# Changing a minibinder against a CheW-like protein

The target is a CheW-like domain-containing protein from Saccharospirillaceae.

Target sequence: MTMSNEMWVVVFLDQEPLAFPATLIKEVVPWQPLNPVPSTALGVMGLVGLRGETLAVIDLLRMTGHGQLDDPQFMLIVDFPESRMGLAVARVEGVQYFNTEDADTNMAGGYIQATAERDGRLYQLINPTGLEQLIGQHTDVGALVRDF

Starting binder sequence: MTEEEIREFVKKDFKQFQEFAKLRGKEVPDEEFEKVFEKFKKSEYYEHYKRGEISFFEYLNLFLL

Computed backbone of the complex, before any changes:
């Protein structure tokens, strides 16, 4: 049985690098203005139209109570198991390769499945199902898009 | 950093971008690197890159996809 490193896309919301499985990242696009939505959920920034689709855009820092992303430069278009949405990010550093079996699960919980070390830097590895569930606890993304 | 050092660093990023693009069903041939690097050097983003203000991966997503 062979366990191989998987490709992850590394981004910054603030100072700590976050990594997303690359297979979930449909696209990395430059930031663009959003259409406002009637939403009371913190962290729902608005809607974006991309190639005939309308997607909700999330400020994860604001949604999780860790401040807010003041100057997003990019948007990740993420294919979660049950939904597609945009995540606002400040920077996209590039890719890294991690084997999650070797990752430290000591900090695991909710939307972070593990931390991993590469060249002296710690990366927080996203749990896609956990993140989708957390966002769904704050807002019904499907309803926002359907009602637009 | 010298141009040669920058070239070596961003070539690694280019190879990683090729793999990322392939996951999206897009082939970026090896031959594209020289053309992209020359445009990058002439762009305003070359100085931004040297200051750590943009990654080459970000540049590639802006201009190659």
């Amino acid at each position: 049985m062979t366990m191989s490193n998987e490709m992850w896309v590394v981004v910054f919301l603030d100072q700590e690098p976050l990594a997303f499985p690359a297979t979930l990242i449909k696209e990395v696009v430059p930031w663009q203005p959003l259409n406002p939505v009637p939403s009371t959920a913190l962290g729902v920034m608005g809607l974006v139209g991309l190639r005939g689709e309308t997607l909700a855009v999330i400020d994860l820092l604001r949604m999780t109570g860790h401040g807010q992303l003041d100057d997003p430069q990019f948007m990740l278009i993420v294919d979660f198991p049950e939904s597609r949405m945009g995540l606002a990010v400040a920077r996209v550093e590039g890719v890294q390769y991690f084997n999650t079996e070797d990752a430290d699960t000591n900090m695991a919980g909710g939307y972070i499945q593990a931390t991993a070390e590469r060249d002296g830097r710690l990366y927080q590895l996203i749990n896609p199902t956990g993140l989708e569930q957390l966002i769904g606890q704050h807002t019904d993304v499907g309803a926002l898009v359907r009602d637009f | 950093m010298t141009e040669e050092e920058i070239r070596e660093f961003v070539k690694k990023d280019f190879k990683q971008f090729q793999e990322f693009a392939k996951l999206r069903g897009k082939e970026v041939p090896d031959e594209e690197f020289e053309k992209v690097f020359e445009k990058f050097k002439k762009s305003e983003y070359y100085e931004h890159y040297k200051r750590g203000e943009i990654s080459f991966f970000e540049y590639l997503n802006l201009f190659l996809l």

All structures and binding outcomes here are computed predictions, not measurements.

## Lys39→Arg

Q: How does Lys39→Arg, in binder helix 2, compare with the starting design, the first baseline?

A: The two are about level by the score, so the baseline stays. Neither positively charged side chain makes steady contact with the target.

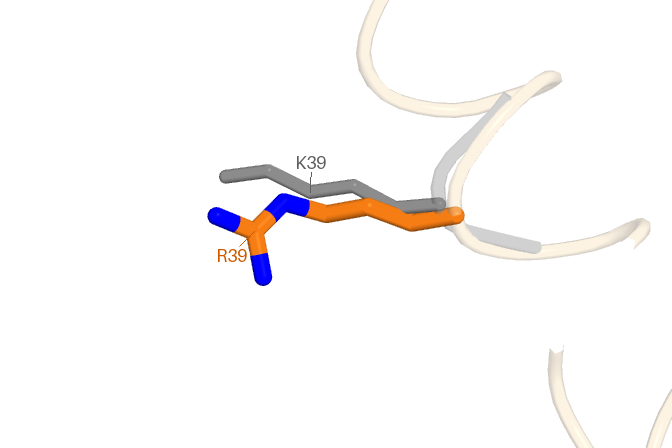
Lys39→Arg, with the old side chain gray and the new one orange; target residues, blue in close-ups, are too distant to appear. Dashes in these pictures mark polar contacts in a single prediction; some don't hold up in repeat predictions, and the text doesn't count them.

## Glu58→Asp

Q: What does Glu58→Asp do in binder helix 4?

A: It underperforms badly in silico and is dropped. Glu58 packs against target Phe74, Arg91 and Val92, forms a salt bridge with Arg91 and hydrogen-bonds to the Val92 backbone. With Asp, no reliable complex is predicted. The charge is unchanged, so the shorter side chain probably cannot reach these partners.

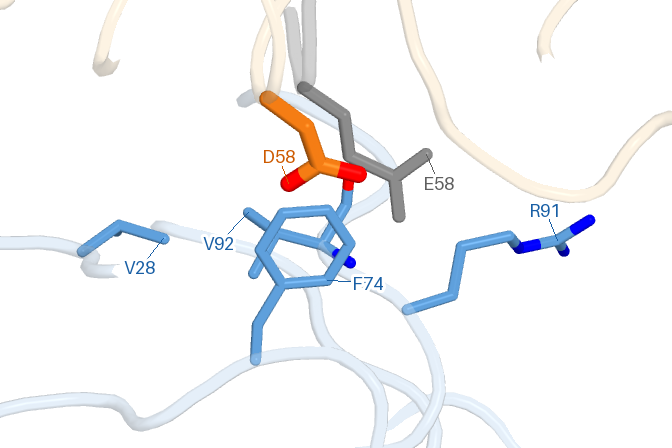
Glu58→Asp beside target Phe74, Arg91 and Val92.

## Arg24→Lys, His48→Lys, Leu62→Ile

Q: How do Arg24→Lys, His48→Lys and Leu62→Ile, in binder helices 1, 3 and 4, fare together?

A: The modelled interaction gets stronger, making this candidate the baseline. Lys24 keeps arginine's hydrogen bonds to the backbone of target Ala22 and Ile25, but loses the one to Lys26 and the packing on Ile25 and Lys26. Ile62 retains target Phe74 while releasing Pro30. Position 48 has no steady contact either way. These losses do not explain the gain, and no single change can take credit.

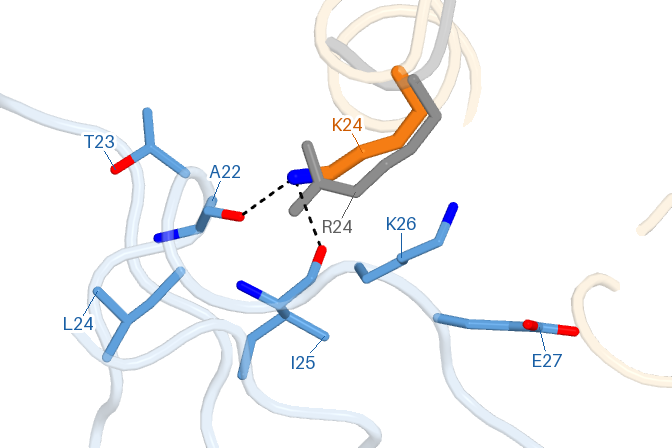
Arg24→Lys near target Ala22, Ile25 and Lys26.

## Leu23→Ala, Glu53→Phe, Glu58→Tyr

Q: What follows from Leu23→Ala in binder helix 1, Glu53→Phe in a loop, and Glu58→Tyr?

A: The candidate is far inferior by the score and is discarded. In the baseline, Leu23 rests on target Met7 and Glu53 only grazes Arg91. The candidate has no dependable binding position. Losing Glu58's salt bridge is a plausible cause, though the other changes may contribute.

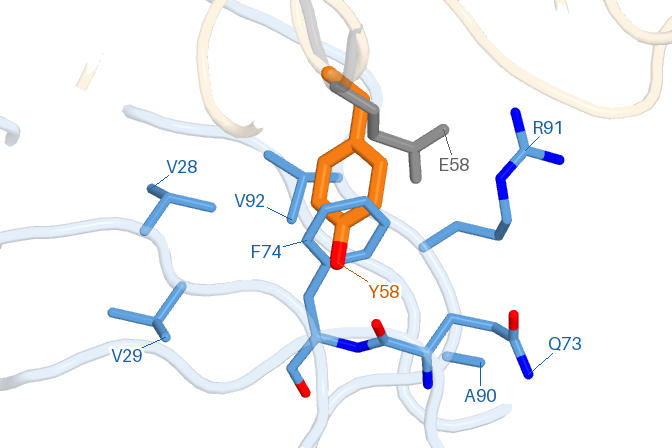
Glu58→Tyr, laid onto the earlier design's pose, near target Phe74, Arg91 and Val92.

## Glu19→Asp, Phe20→His, Leu23→Met

Q: How does binder helix 1 respond to Glu19→Asp, Phe20→His and Leu23→Met?

A: Together they are expected to hurt greatly, and none is kept. Asp19 still hydrogen-bonds to target Tyr97 but leaves Met7. His20 retains phenylalanine's contacts with target Met7 and Val9 but loses Ala22 and Ile25. Met23 adds target Ala22 and Thr23. A smaller, more polar ring at 20 may suit this hydrophobic patch poorly, but its effect is not isolated.

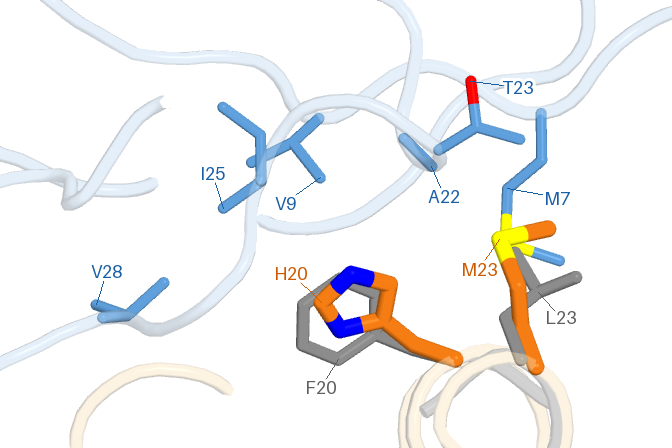
Phe20→His and Leu23→Met near target Met7, Val9, Ala22 and Ile25.

## Phe57→Val

Q: What is the effect of Phe57→Val in binder helix 4?

A: The modelled interaction gets much weaker, so Phe57 stays. Its ring lies across target Val92, Gly94 and Val95, whereas valine reaches only Gly94. Binder Ser55 also loses target Glu93, and binder Leu23 and Lys24 pick up target Thr23, with Leu23 leaving Met7. Valine seems too small to cover this strand.

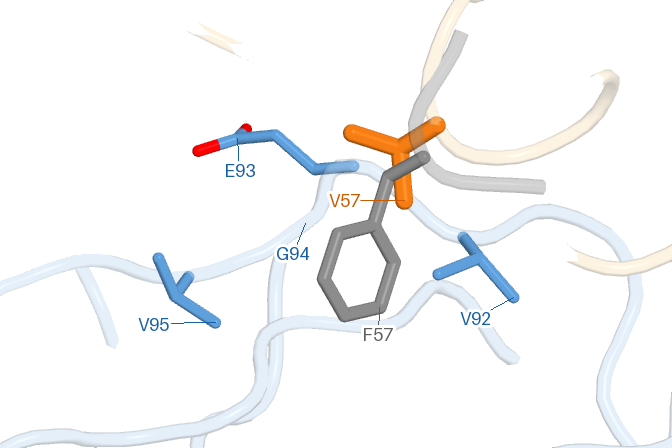
Phe57→Val beside target Val92, Gly94 and Val95.

## Phe20→Trp, Leu23→Ile, Glu53→Met

Q: Where do Phe20→Trp, Leu23→Ile and Glu53→Met leave the binder?

A: It underperforms in silico, and the baseline holds. Trp20 gains target Val28 but loses Met7, which Ile23 touches as leucine did. Met53's backbone hydrogen-bonds to target Arg91. The larger ring may fit less well, although these contacts identify no clear cause.

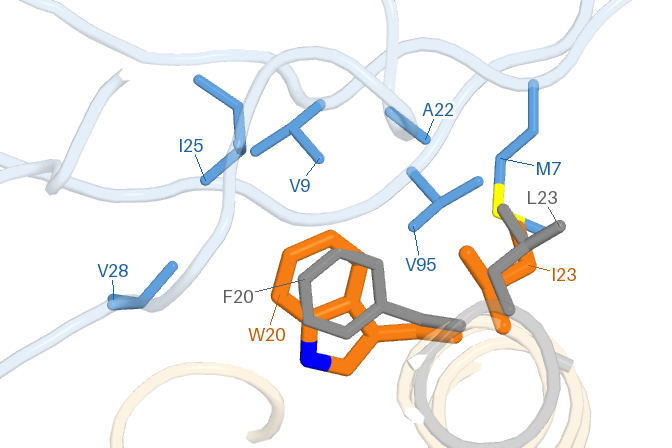
Phe20→Trp and Leu23→Ile near target Met7, Val9, Ile25 and Val28.

## Phe57→Lys

Q: What happens with Phe57→Lys in the binder?

A: By the score it is far inferior, and it is rejected. The packing on target Val92, Gly94 and Val95 gives way to an uncertain pose. A flexible, charged chain is probably a poor substitute for a broad nonpolar ring here.

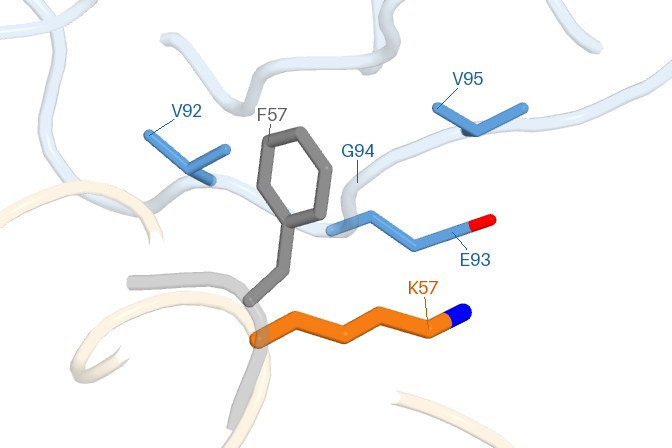
Phe57→Lys beside target Val92, Gly94 and Val95.

## Glu19→Gly, Phe20→Tyr, Phe57→Ile

Q: How does a binder with Glu19→Gly, Phe20→Tyr and Phe57→Ile perform?

A: It underperforms severely in silico and is set aside. No convincing complex emerges. Gly19 lacks a side chain for target Tyr97, Tyr20 brings a hydroxyl to a hydrophobic patch, and Ile57 removes the ring that covers target Val92 to Val95. Any of these could matter.

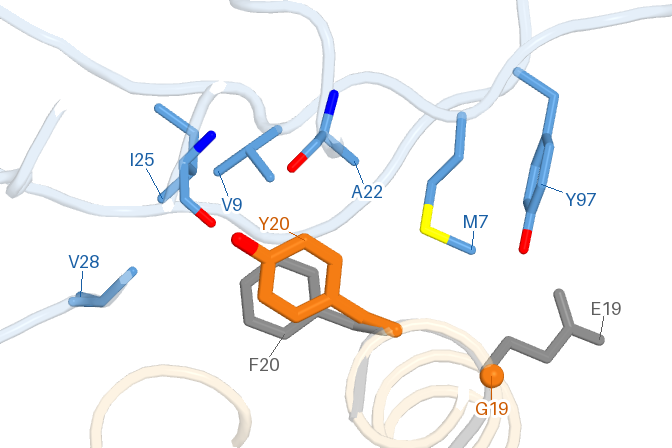
Phe20→Tyr and Glu19→Gly, laid onto the earlier design's pose, near target Met7, Val9, Ile25 and Tyr97.

## Ile54→Thr, Glu58→Asp, Asn61→Tyr

Q: What about Ile54→Thr in a binder loop, with Glu58→Asp and Asn61→Tyr in helix 4?

A: This set is expected to hurt substantially and is not adopted. Ile54 only brushes target Arg91, while Asn61 packs on Val28. The candidate cannot be placed reliably. Asp58 alone has that effect in the starting design, so the other changes are hard to judge.

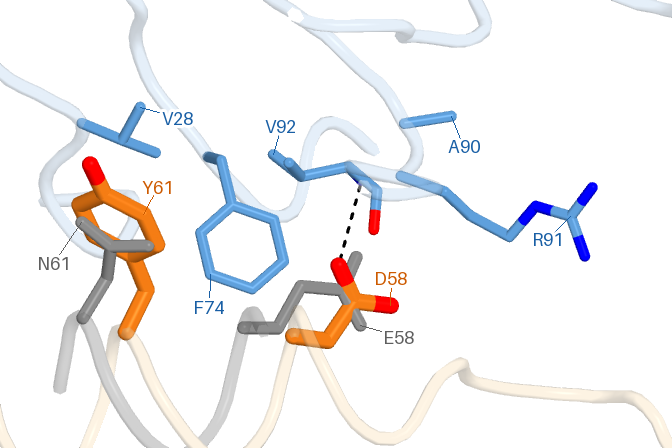
Glu58→Asp and Asn61→Tyr near target Val28, Phe74, Arg91 and Val92.

## Gln16→Gly

Q: What does Gln16→Gly do in binder helix 1?

A: It outperforms the baseline in silico and replaces it. Gln16 packs on target Val95, which glycine scarcely reaches, and binder Leu23 shifts from target Met7 to Thr23. Glycine usually destabilizes helices, but removing the side chain may let this one settle differently. The contacts alone do not establish why.

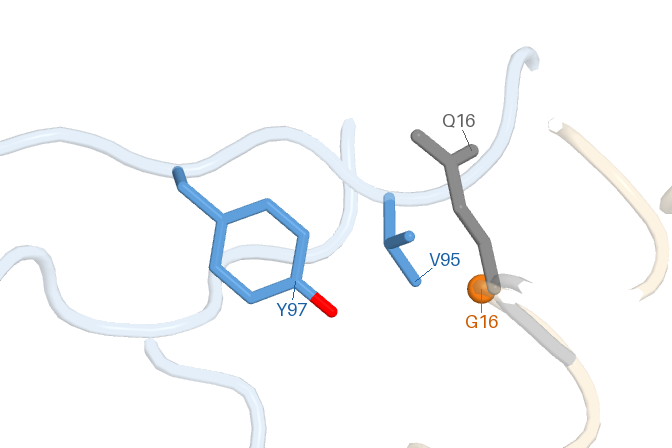
Gln16→Gly near target Val95 and Tyr97.

## Asn61→Ser

Q: How does Asn61→Ser fare in binder helix 4?

A: The modelled interaction is essentially unchanged, and Asn61 remains. Serine trades packing on target Val28 for glancing contact with Val28 and Phe74, suggesting that this packing contributes little.

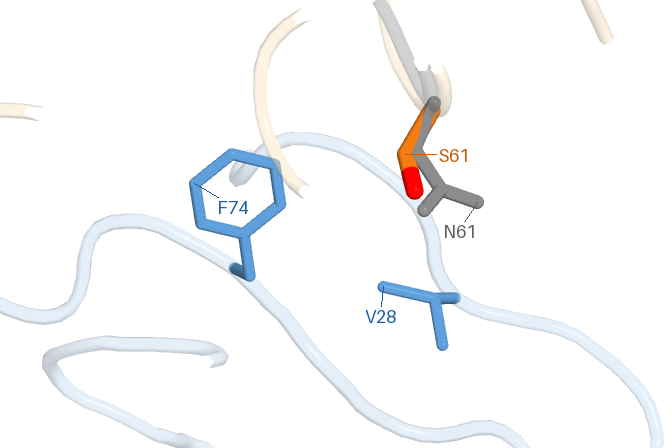
Asn61→Ser beside target Val28 and Phe74.

## Lys24→Asp

Q: What comes of reversing a binder charge with Lys24→Asp?

A: The score shows a near tie, so Lys24 stays. Aspartate loses the hydrogen bonds to the backbone of target Ala22 and Ile25 and only skims Lys26, where lysine packs. Meanwhile, target Met7 passes from binder Phe20 to Leu23. Those hydrogen bonds appear dispensable.

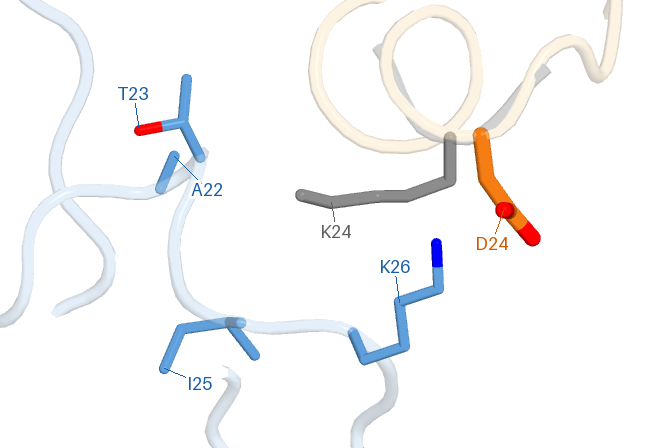
Lys24→Asp near target Ala22, Ile25 and Lys26.

## Glu19→Ile, Glu58→Leu

Q: How do Glu19→Ile and Glu58→Leu affect the binder?

A: The pair is expected to hurt badly and is dropped. The predicted pose becomes unreliable. These nonpolar side chains can supply neither Glu19's hydrogen bond to target Tyr97 nor Glu58's polar links to Arg91 and Val92, which may explain the result.

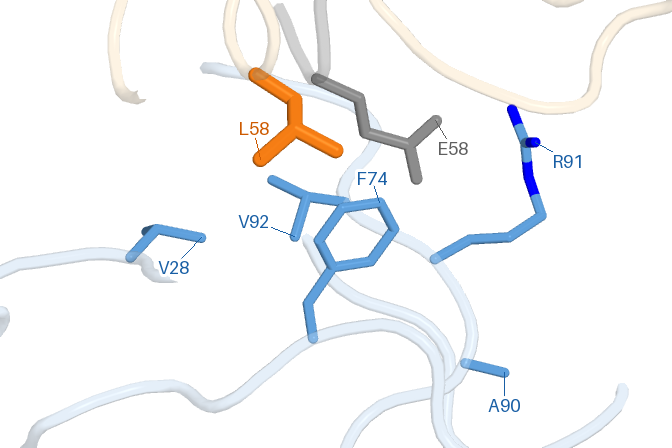
Glu58→Leu beside target Phe74, Arg91 and Val92.

## Glu53→Trp, Glu58→Lys

Q: What results from Glu53→Trp and Glu58→Lys in the binder?

A: The candidate is markedly inferior by the score, leaving the baseline in place. No trustworthy pose is found. Lys58 would face target Arg91 with a like charge, probably replacing attraction with repulsion. The effect of bulky Trp53 cannot be separated.

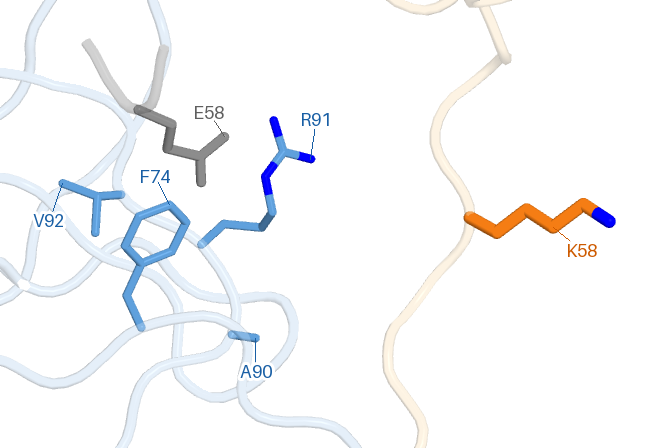
Glu58→Lys, laid onto the earlier design's pose, near target Phe74, Arg91 and Val92.

## Ala21→Lys, Leu65→Asn

Q: How do Ala21→Lys in binder helix 1 and Leu65→Asn at the chain's end compare with the baseline?

A: They are superior by the score and are both carried forward. Position 21 makes no steady target contact before or after. Asn65 lightly touches target Glu27, where leucine has no steady partner. Both changes add polarity, but the contacts do not account for the gain.

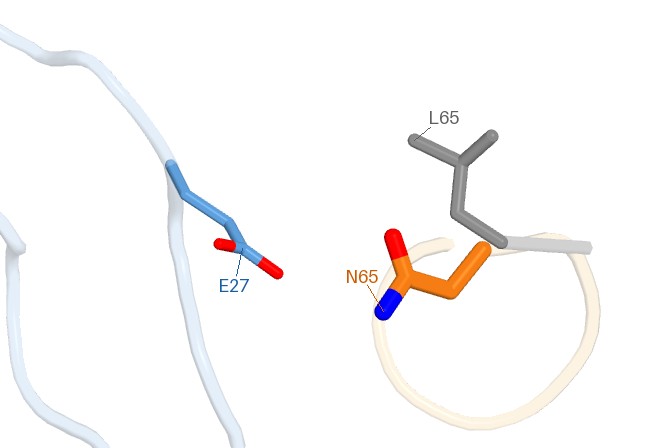
Leu65→Asn near target Glu27.

## Glu58→Gln

Q: What does Glu58→Gln do to the binder?

A: The modelled interaction gets weaker, and Glu58 is retained. Glutamine keeps the packing on target Phe74, Arg91 and Val92 and the hydrogen bond to the Val92 backbone, but loses the salt bridge. Read alongside Asp58, this suggests that length preserves the pose while negative charge adds predicted strength.

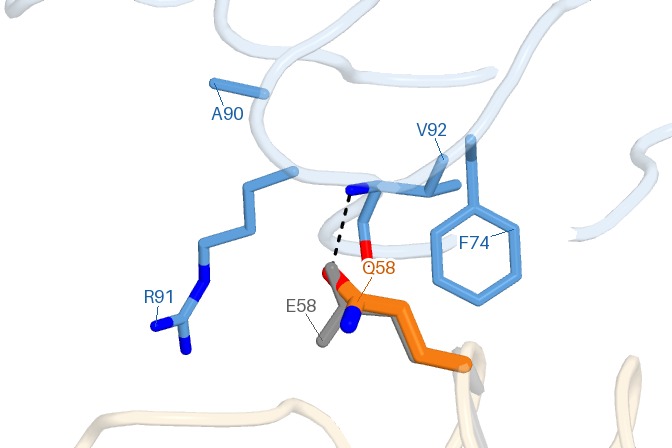
Glu58→Gln beside target Phe74, Arg91 and Val92.

## The best design and what the target wants

The best design carries Gln16→Gly, Ala21→Lys, Arg24→Lys, His48→Lys, Leu62→Ile and Leu65→Asn. It far outperforms the start in silico, with a confidently predicted interface.

Final binder sequence: MTEEEIREFVKKDFKGFQEFKKLKGKEVPDEEFEKVFEKFKKSEYYEKYKRGEISFFEYLNIFLN

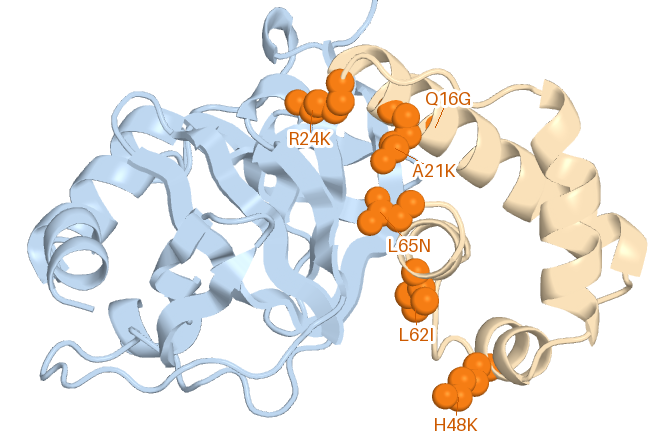
The final complex, with the target pale blue, the binder pale orange and side chains that differ from the start as orange spheres.

The predictions favor glutamate at binder position 58, with the reach and charge to engage target Arg91 and the Val92 backbone. They also favor phenylalanine at 57, spanning target Val92, Gly94 and Val95. Binder Phe20 covers target Met7, Val9, Ala22, Ile25 and Val28 and looks worth keeping, though its replacements appear only alongside other changes.

Around these anchors, binder Gly52 and Ser55 hydrogen-bond to target Arg91 and Val92, Leu23 packs on target Ala22 and Thr23, and Ile62 meets target Phe74. Binder positions 24, 39 and 61 tolerate the alternatives tried, and glycine is preferred to glutamine at 16.

The predictions argue against shortening Glu58, removing or reversing its charge, or replacing Phe57 with a small or charged side chain.